# Mutating a minibinder against a DUF4214 domain-containing protein

The target is a DUF4214 domain-containing protein from Cellulomonas cellasea.

Target sequence: MIRESYERYLDREVDPGGLETWLAATGAGLQLLDLDAILVSSAEFRAGSDDRAWVTDVYEAVLERVPDAAEVDYWEGVLARGTGHADVARYFLHSPEHLTAVVEGLYVELLRRPADPSGRAHWVAALQAGMRLEALVAALVSSEEYRASSAS

Starting binder sequence: MSEKEKIFEEFKKELEKKAVEKFDEFKSDEDYDEFVAREIEDFLDENGGDELVEALLKLYPYAESKGGIILAVGMEFRPFYAKLKKERAQ

Co-folded model of the target and the binder:
């Protein structure tokens, strides 16, 4: 999970010292979604971009789409009024849009099918309520469907 | 519980009531999130300003500012909206 976040957001492998630091933080309660928020708000990810460029980069990296002008205007305004990049990043990583994509990705990876609408809504609500991603993965791999598919 | 914490908890209950009253007006998750953010900002402005923000920054250690508080508290209201949508679908 941590290695995947580094590849996705920083386009590099995590260093051993960074990995040790993140493992300690997640063991102390840091959610993996919040690690991602730290990465996308980091100086390395921002690479000196202005706020409009950064908002666009977050939409593309996190939500995998290009934002429209109204979306960029809104978040630029939020940042201009003093809200920090880390706070905005956390909001994106915990958004229903992102959590929906996370659930869909896990269903495809683990169950080899799209999520059904009720299953998707259930897991998105659980994640919004603070369920850890690791618990969602454990629930899916413990399912009868997963065990049946892995037996083939 | 401090006096500011009690006022804040009462505000959260009132916001839930307003969200129930306005449920049919929300066209999307984004409409709901914007409604919640606006209510939190108004509450912070009306109820002690900087002192309340400073107290809440101690309760929300990842938030860095008033804007961060608004977003952090707003995220706590997403499960409530999910619950309302489920209840109203019945």
């Amino acid at each position: 999970m941590i290695r995947e976040s580094y590849e996705r957001y920083l386009d590099r492998e995590v260093d051993p010292g960074g990995l040790e630091t993140w493992l300690a933080a997640t063991g102390a309660g840091l959610q993996l979604l919040d690690l991602d928020a730290i990465l996308v708000s980091s100086a390395e990810f921002r690479a000196g971009s202005d706020d409009r460029a950064w908002v666009t980069d977050v939409y593309e990296a996190v939500l995998e789409r290009v934002p429209d002008a109204a979306e960029v205007d809104y978040w630029e305004g939020v940042l201009a009024r003093g809200t920090g990049h880390a706070d905005v990043a956390r909001y994106f990583l915990h958004s229903p849009e992102h959590l929906t994509a996370v659930v869909e990705g896990l269903y495809v990876e683990l169950l080899r099918r799209p999520a059904d609408p009720s299953g998707r809504a259930h897991w998105v609500a659980a994640l919004q309520a603070g369920m850890r991603l690791e618990a969602l993965v454990a629930a899916l791999v413990s399912s009868e469907e997963y065990r049946a598919s892995s037996a083939s | 519980m401090s006096e500011k914490e009690k006022i804040f908890e009462e505000f959260k209950k009132e916001l839930e009531k307003k969200a129930v009253e306005k449920f049919d007006e929300f066209k999307s998750d984004e409409d709901y999130d914007e409604f919640v953010a606006r209510e939190i900002e108004d509450f912070l402005d009306e109820n002690g300003g900087d002192e309340l923000v400073e107290a809440l920054l101690k309760l929300y250690p990842y938030a860095e500012s008033k804007g961060g508080i608004i977003l952090a508290v707003g995220m706590e209201f997403r499960p409530f909206y999910a619950k309302l949508k489920k209840e109203r679908a019945q």

Every structure and outcome here is computed, not measured, so real experiments might show different effects on binding.

1. What happens when the parent, meaning the best design so far, takes M75D + P79Q? Both residues lie on the binder's helix 4, where M75 rests against the target's R90 and Y91, and P79 against Q128 and A129. The double mutant is inferior by the score, so the starting design remains the parent. The model no longer places the binder with confidence, leaving no new contacts to read. One likely factor is that D75 puts a charge where a greasy side chain had been, but the pair was tested together and neither mutation can be blamed alone.

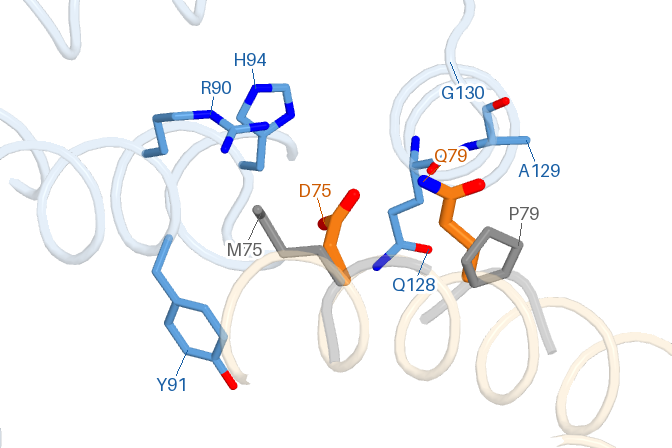
M75D + P79Q laid onto the earlier design's pose, with the target's R90, Y91, H94, Q128, A129 and G130 in blue, the old side chains in gray and the new ones in orange. Throughout, dashed lines are the polar contacts of just the one model drawn; only those that persist from model to model count as bonds in the text.

2. How much does the charge on D33 matter? This helix 2 residue hydrogen-bonds to the target's Y91, and D33N keeps nearly the same size while removing the negative charge. The mutation is predicted to be damaging, and the parent is unchanged. N33 has no reliable placement against the target. Since asparagine is polar and can still hydrogen-bond, the lost charge is the likeliest cause, though this is an inference.

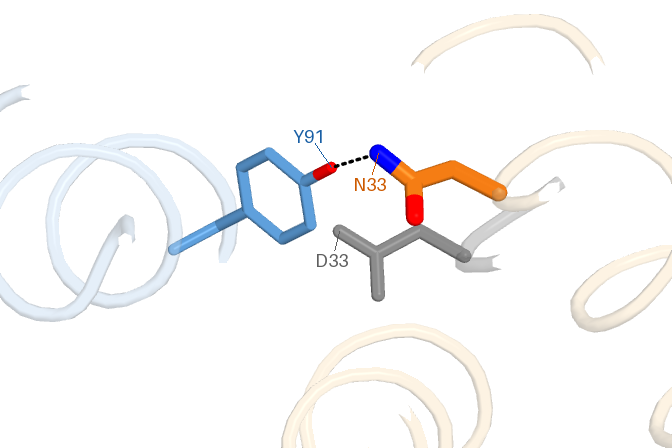
D33N, with the target's Y91.

3. Does it matter whether residue 63 is alanine or glycine? A63 sits in the loop leading into helix 4 and makes only slight contact with the target's D87. A63G removes a single methyl group. By the score the mutant is inferior, and the parent carries on. Its pose is uncertain, so no contact can be assigned to G63. So faint a contact hardly explains the loss; glycine's extra flexibility may loosen the loop.

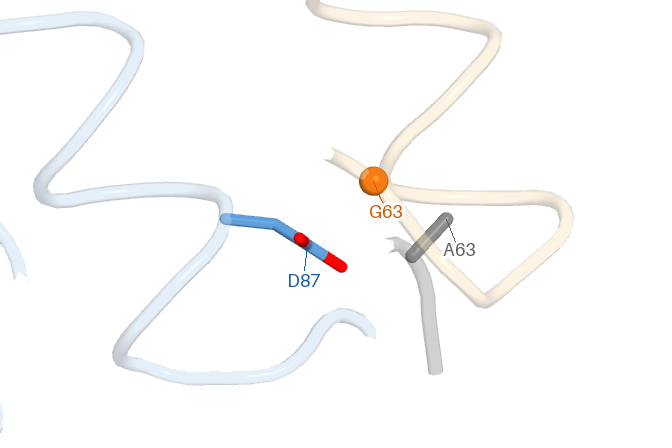
A63G, with the target's D87.

4. Can an aliphatic side chain stand in for the tyrosine at 62? Y62, in the same loop, only grazes the target's L30, D87 and R90. Y62I gives up the aromatic ring and its hydroxyl for a smaller, wholly greasy group. The swap is predicted to be tolerated, with a score about level with the parent's, and it is not carried forward. I62 now lies against R90. The old side chain was making little of its position, which may be why losing it costs so little.

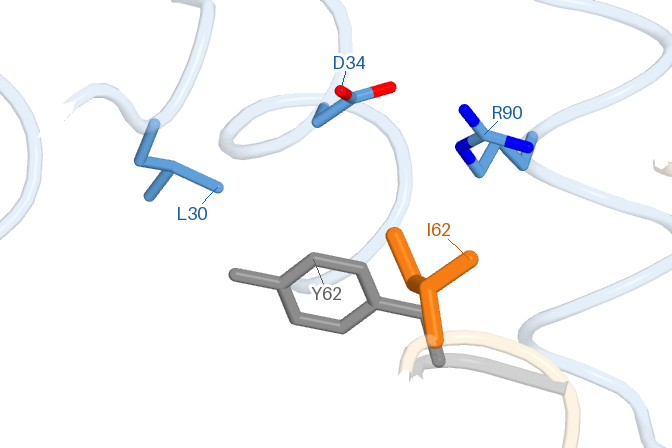
Y62I, with the target's L30, D34 and R90.

5. Would a positive charge suit position 64 better than a negative one? E64 is a loop residue whose backbone hydrogen-bonds to the target's D87, while its acidic side chain sits near that residue's like charge. E64R reverses the sign. The mutant turns out inferior by the score, and the parent stays in place. No trustworthy pose comes with it. On charge alone, arginine near D87 ought to help, so the contacts do not explain this result.

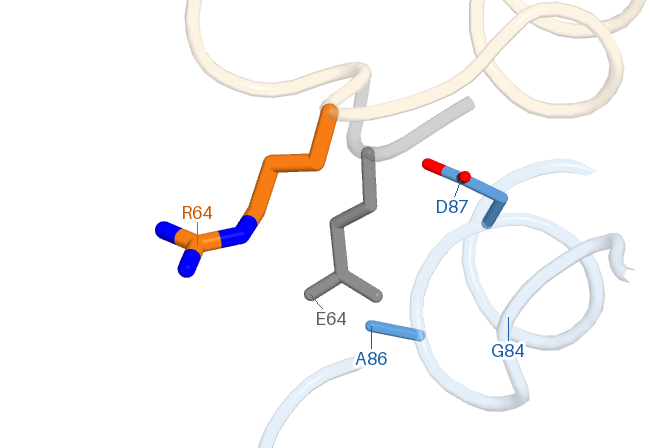
E64R laid onto the earlier design's pose, with the target's G84, A86 and D87.

6. What if D33 gives way to a large aromatic residue? In the parent, D33 on helix 2 still has its hydrogen bond to the target's Y91. D33W replaces a small, charged side chain with a bulky, mostly greasy one. The change is predicted to be damaging and is dropped. The binder's placement becomes unsure, with no defined role for W33. Like D33N, this mutation removes the negative charge, and here added bulk may contribute as well.

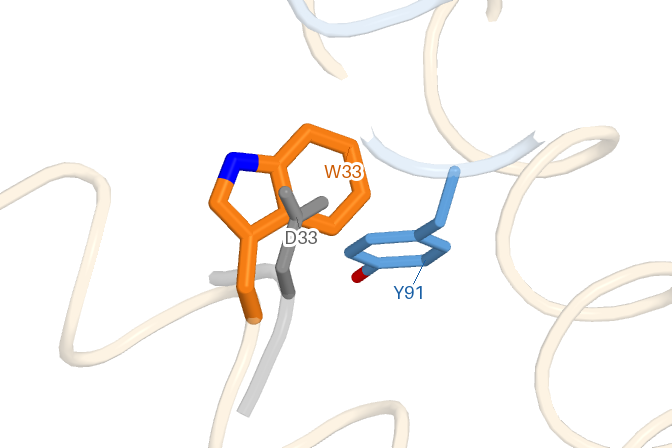
D33W laid onto the earlier design's pose, with the target's Y91.

7. Is there room for a tryptophan at position 82? A82, further along helix 4, just brushes the target's A125 and Q128. A82W offers far more surface for contact, but also needs far more space. By the score, this mutant is inferior to the parent, which is kept. The predicted complex loses its definition, so W82 cannot be credited with any contact. The likely problem is size, with the new ring system too large for a spot that held a methyl group.

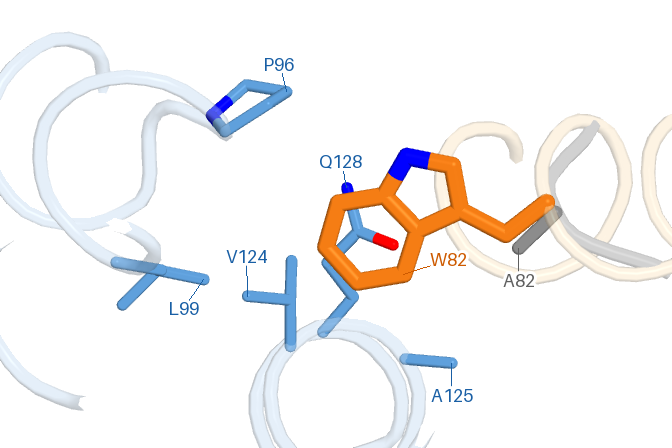
A82W laid onto the earlier design's pose, with the target's P96, L99, V124, A125 and Q128.

8. Can phenylalanine do the work of methionine at 75? M75, on helix 4, lies against the target's R90 and Y91. M75F stays hydrophobic but trades a flexible chain for a rigid ring. It is predicted to be damaging, and the parent holds its place. F75 has no dependable position at the interface. Because greasiness is preserved, shape and flexibility are the more probable issue: a ring cannot adapt as a methionine chain can.

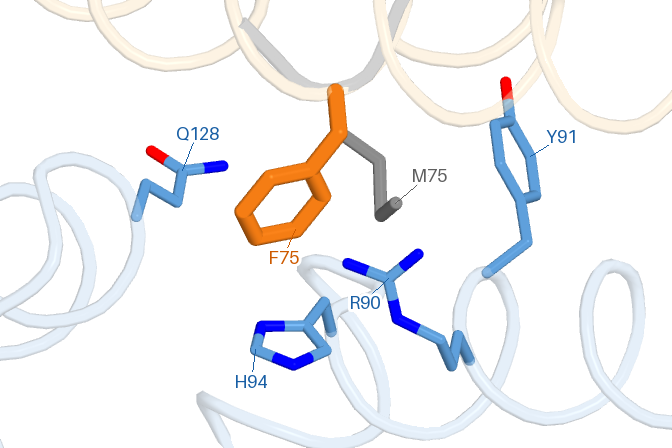
M75F laid onto the earlier design's pose, with the target's R90, Y91, H94 and Q128.

9. What do shorter side chains do at 64 and 78 together? The mutant is E64D + R78S. E64 has its backbone hydrogen bond to the target's D87 and a like charge nearby; R78, on helix 4, lies against Y91 and hydrogen-bonds through its side chain to the backbone of H94. The pair is inferior by the score, and the parent is retained. Neither new residue can be placed with confidence. Serine is too short to replace arginine's long reach, a plausible cause, but the test does not separate the two mutations.

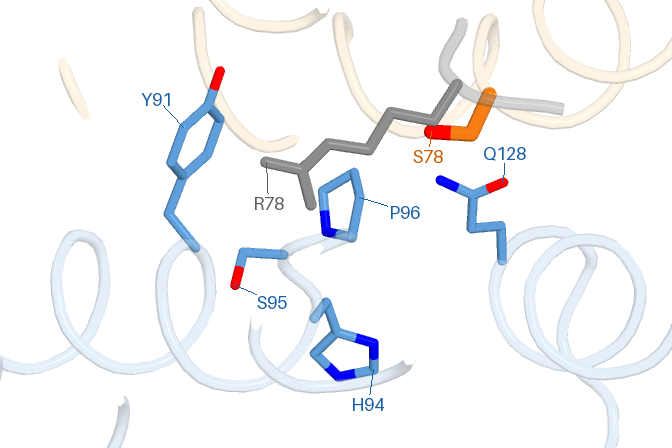
R78S laid onto the earlier design's pose, with the target's Y91, H94, S95, P96 and Q128.

10. Does adding a ring and a hydroxyl at position 71 help? L71 sits on helix 4 against the target's D87, V88 and Y91. L71Y makes the side chain larger and more polar. The mutation is predicted to be damaging, so the parent does not change. Y71 comes without a reliable pose. A compact greasy residue already fills this spot, and the extra size or polarity probably suits it less well.

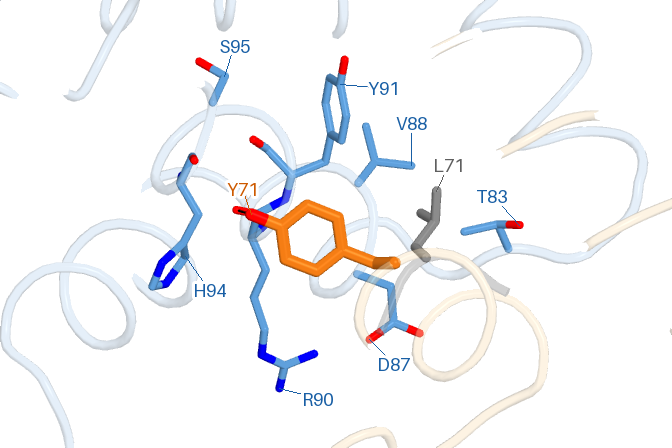
L71Y, with the target's T83, D87, V88, R90, Y91, H94 and S95.

11. Does the picture at 75 change if helix 2 is altered too? In E41V + M75F, E41 starts with no steady contact to the target, whereas M75 rests on the target's R90 and Y91. The double mutant proves inferior by the score and is set aside in favor of the parent. Again, the modelled placement is not dependable. M75F also lost when tested alone, so it may account for the result here; the separate effect of E41V remains unknown.

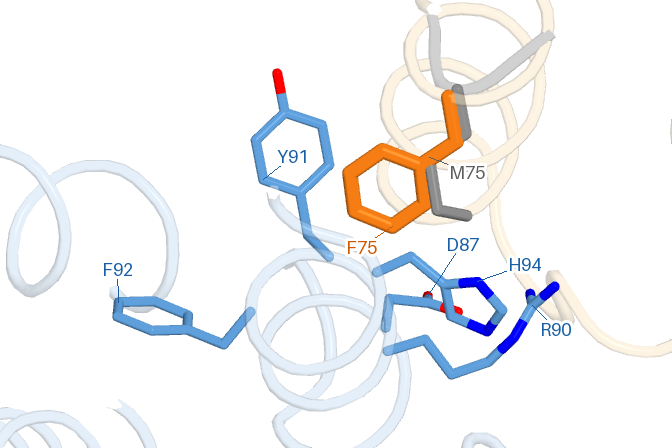
M75F laid onto the earlier design's pose, with the target's D87, R90, Y91, F92 and H94.

12. What does a long, positively charged side chain do at 62? Y62 still makes only light contact with the target's L30, D87 and R90 when Y62R is introduced. This mutant is superior by the score and becomes the new parent. R62 forms a salt bridge with the target's D34 and lies along R90, despite the like charge there. Elsewhere, R78 gains contact with S95, while E64 loses its backbone hydrogen bond to D87. The attraction between R62 and D34 is a likely source of the predicted gain.

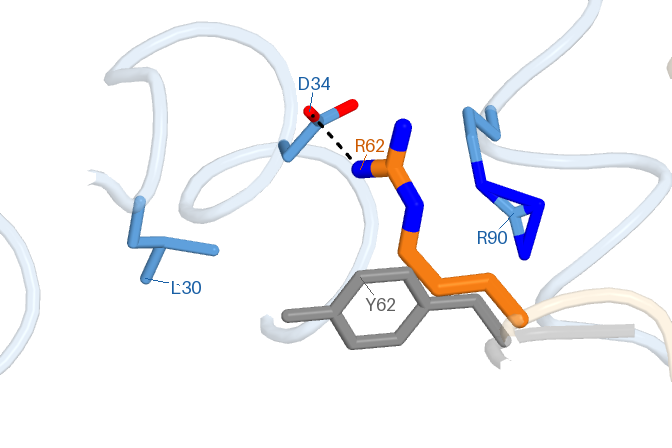
Y62R, with the target's L30, D34 and R90.

13. Can an aromatic residue replace R78 in this new parent? The mutant is G67S + R78Y, both on helix 4. G67 only skims the target's T83, whereas R78 hydrogen-bonds to the backbone of Y91 and H94 and rests against Y91, S95 and P96. The pair is predicted to be severely damaging, and the parent with R62 stands. There is no confident pose to interpret. Losing arginine's charge and length is a reasonable suspect, but G67S was never tested apart from it.

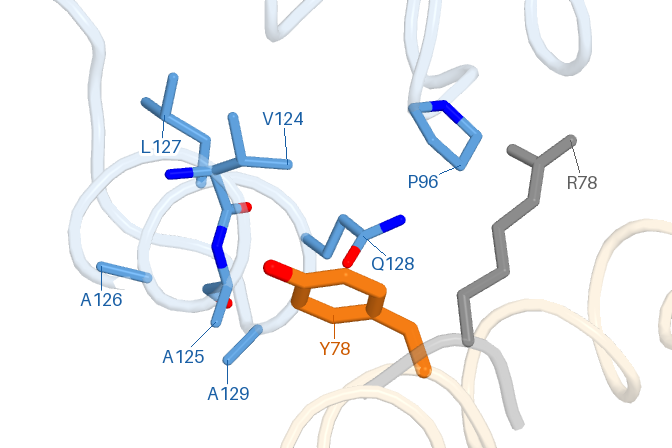
R78Y laid onto the earlier design's pose, with the target's P96, V124, A125, A126, L127, Q128 and A129.

14. What if position 64 turns greasy while position 79 turns polar? In E64L + P79Q, E64 begins with slight contact to the target's G84 and D87, and P79 lies against Q128 and A129. The double mutant is superior by the score and becomes the parent. L64 settles against A86, D87 and R90 and its backbone hydrogen-bonds to D87; Q79 hydrogen-bonds to Q128. The binder also shifts: D33 and E34 reach Y74, D29 leaves P96, and R62 exchanges its salt bridge with D34 for a hydrogen bond to H94. Removing a negative charge near D87 may help, but the credit belongs to the pair.

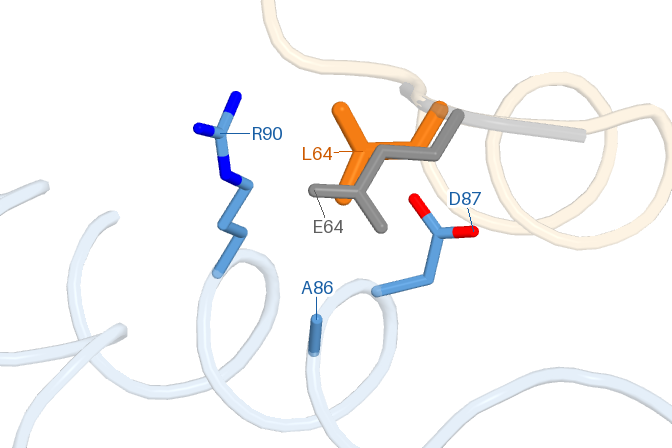
E64L, with the old binder laid onto the new pose and the target's A86, D87 and R90.

15. Now that the binder has shifted, is arginine still the best choice at 62? R62 has a backbone hydrogen bond to the target's R90, while its side chain touches H94, hydrogen-bonds to it, and does the same to the backbone of L127 and Q128. R62W gives up the charge for a broad aromatic surface. The mutation is predicted to be advantageous, and its mutant is the next parent. W62 keeps the backbone bond to R90 and spreads over R90, Y91 and H94. Wide aromatic contact seems to outweigh the lost hydrogen bonds.

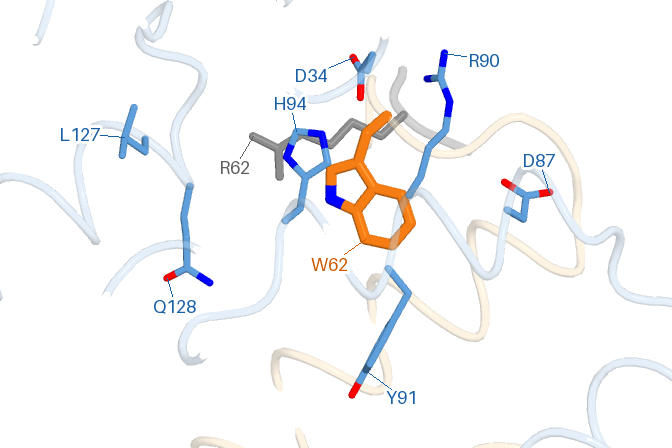
R62W, with the target's D34, D87, R90, Y91, H94, L127 and Q128.

16. Can position 68 carry a side chain at all? G68, on helix 4, hydrogen-bonds through its backbone to the target's D87. G68H adds a sizeable ring where there was only hydrogen. By the score the mutant is far inferior, and the parent with W62 is kept. The predicted complex is no longer well defined. The new bulk probably interferes with the close approach that the backbone contact needs.

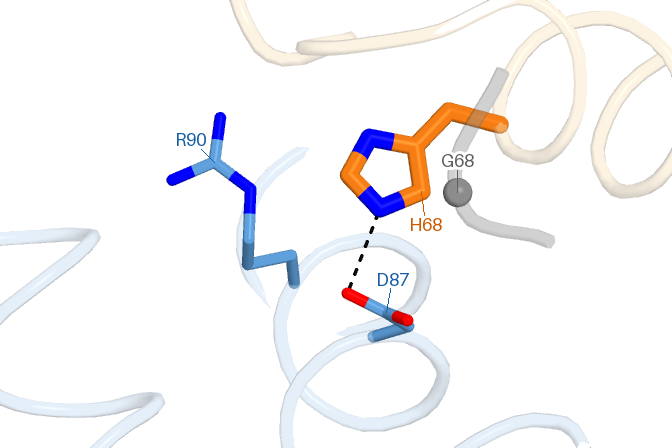
G68H, with the target's D87 and R90.

The best design overall is the mutant from the fifteenth question, which carries Y62W + E64L + P79Q relative to the start and is predicted to be far superior to it.

Final binder sequence: MSEKEKIFEEFKKELEKKAVEKFDEFKSDEDYDEFVAREIEDFLDENGGDELVEALLKLYPWALSKGGIILAVGMEFRQFYAKLKKERAQ

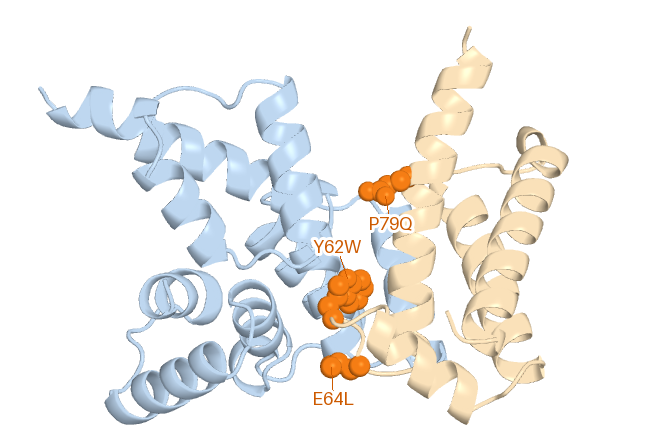
The whole final complex, with the target in pale blue, the binder in pale orange, and the side chains that differ from the start as orange spheres.

What, then, does this target want from a binder? The predictions favor a mostly greasy surface against the target's D87 to P96 stretch, with a few well-placed polar contacts around it. Position 62 rewards reach: isoleucine merely matches tyrosine, arginine improves on it, and tryptophan improves on arginine once the binder has shifted. At 64, leucine is favored, though only shown alongside P79Q; arginine fails alone, and aspartate fails together with R78S. Q79 can bond to Q128, yet it appears in one losing pair and one winning pair, so its own value is open.

On helix 4, the predictions favor keeping leucine at 71 and a flexible, greasy methionine at 75, where phenylalanine fails and aspartate fails in a pair. Glycine at 68 should stay, to leave room beside D87. Arginine at 78 looks worth keeping too, although both of its replacements were tested with a second mutation. On helix 2, D33 is best left acidic, a lesson learned before the binder shifted toward Y74.

What should be avoided is bulk at 68 and 82, extra flexibility at 63, and the assumption that opposite charges always help: E64R faces an acidic D87 and still loses.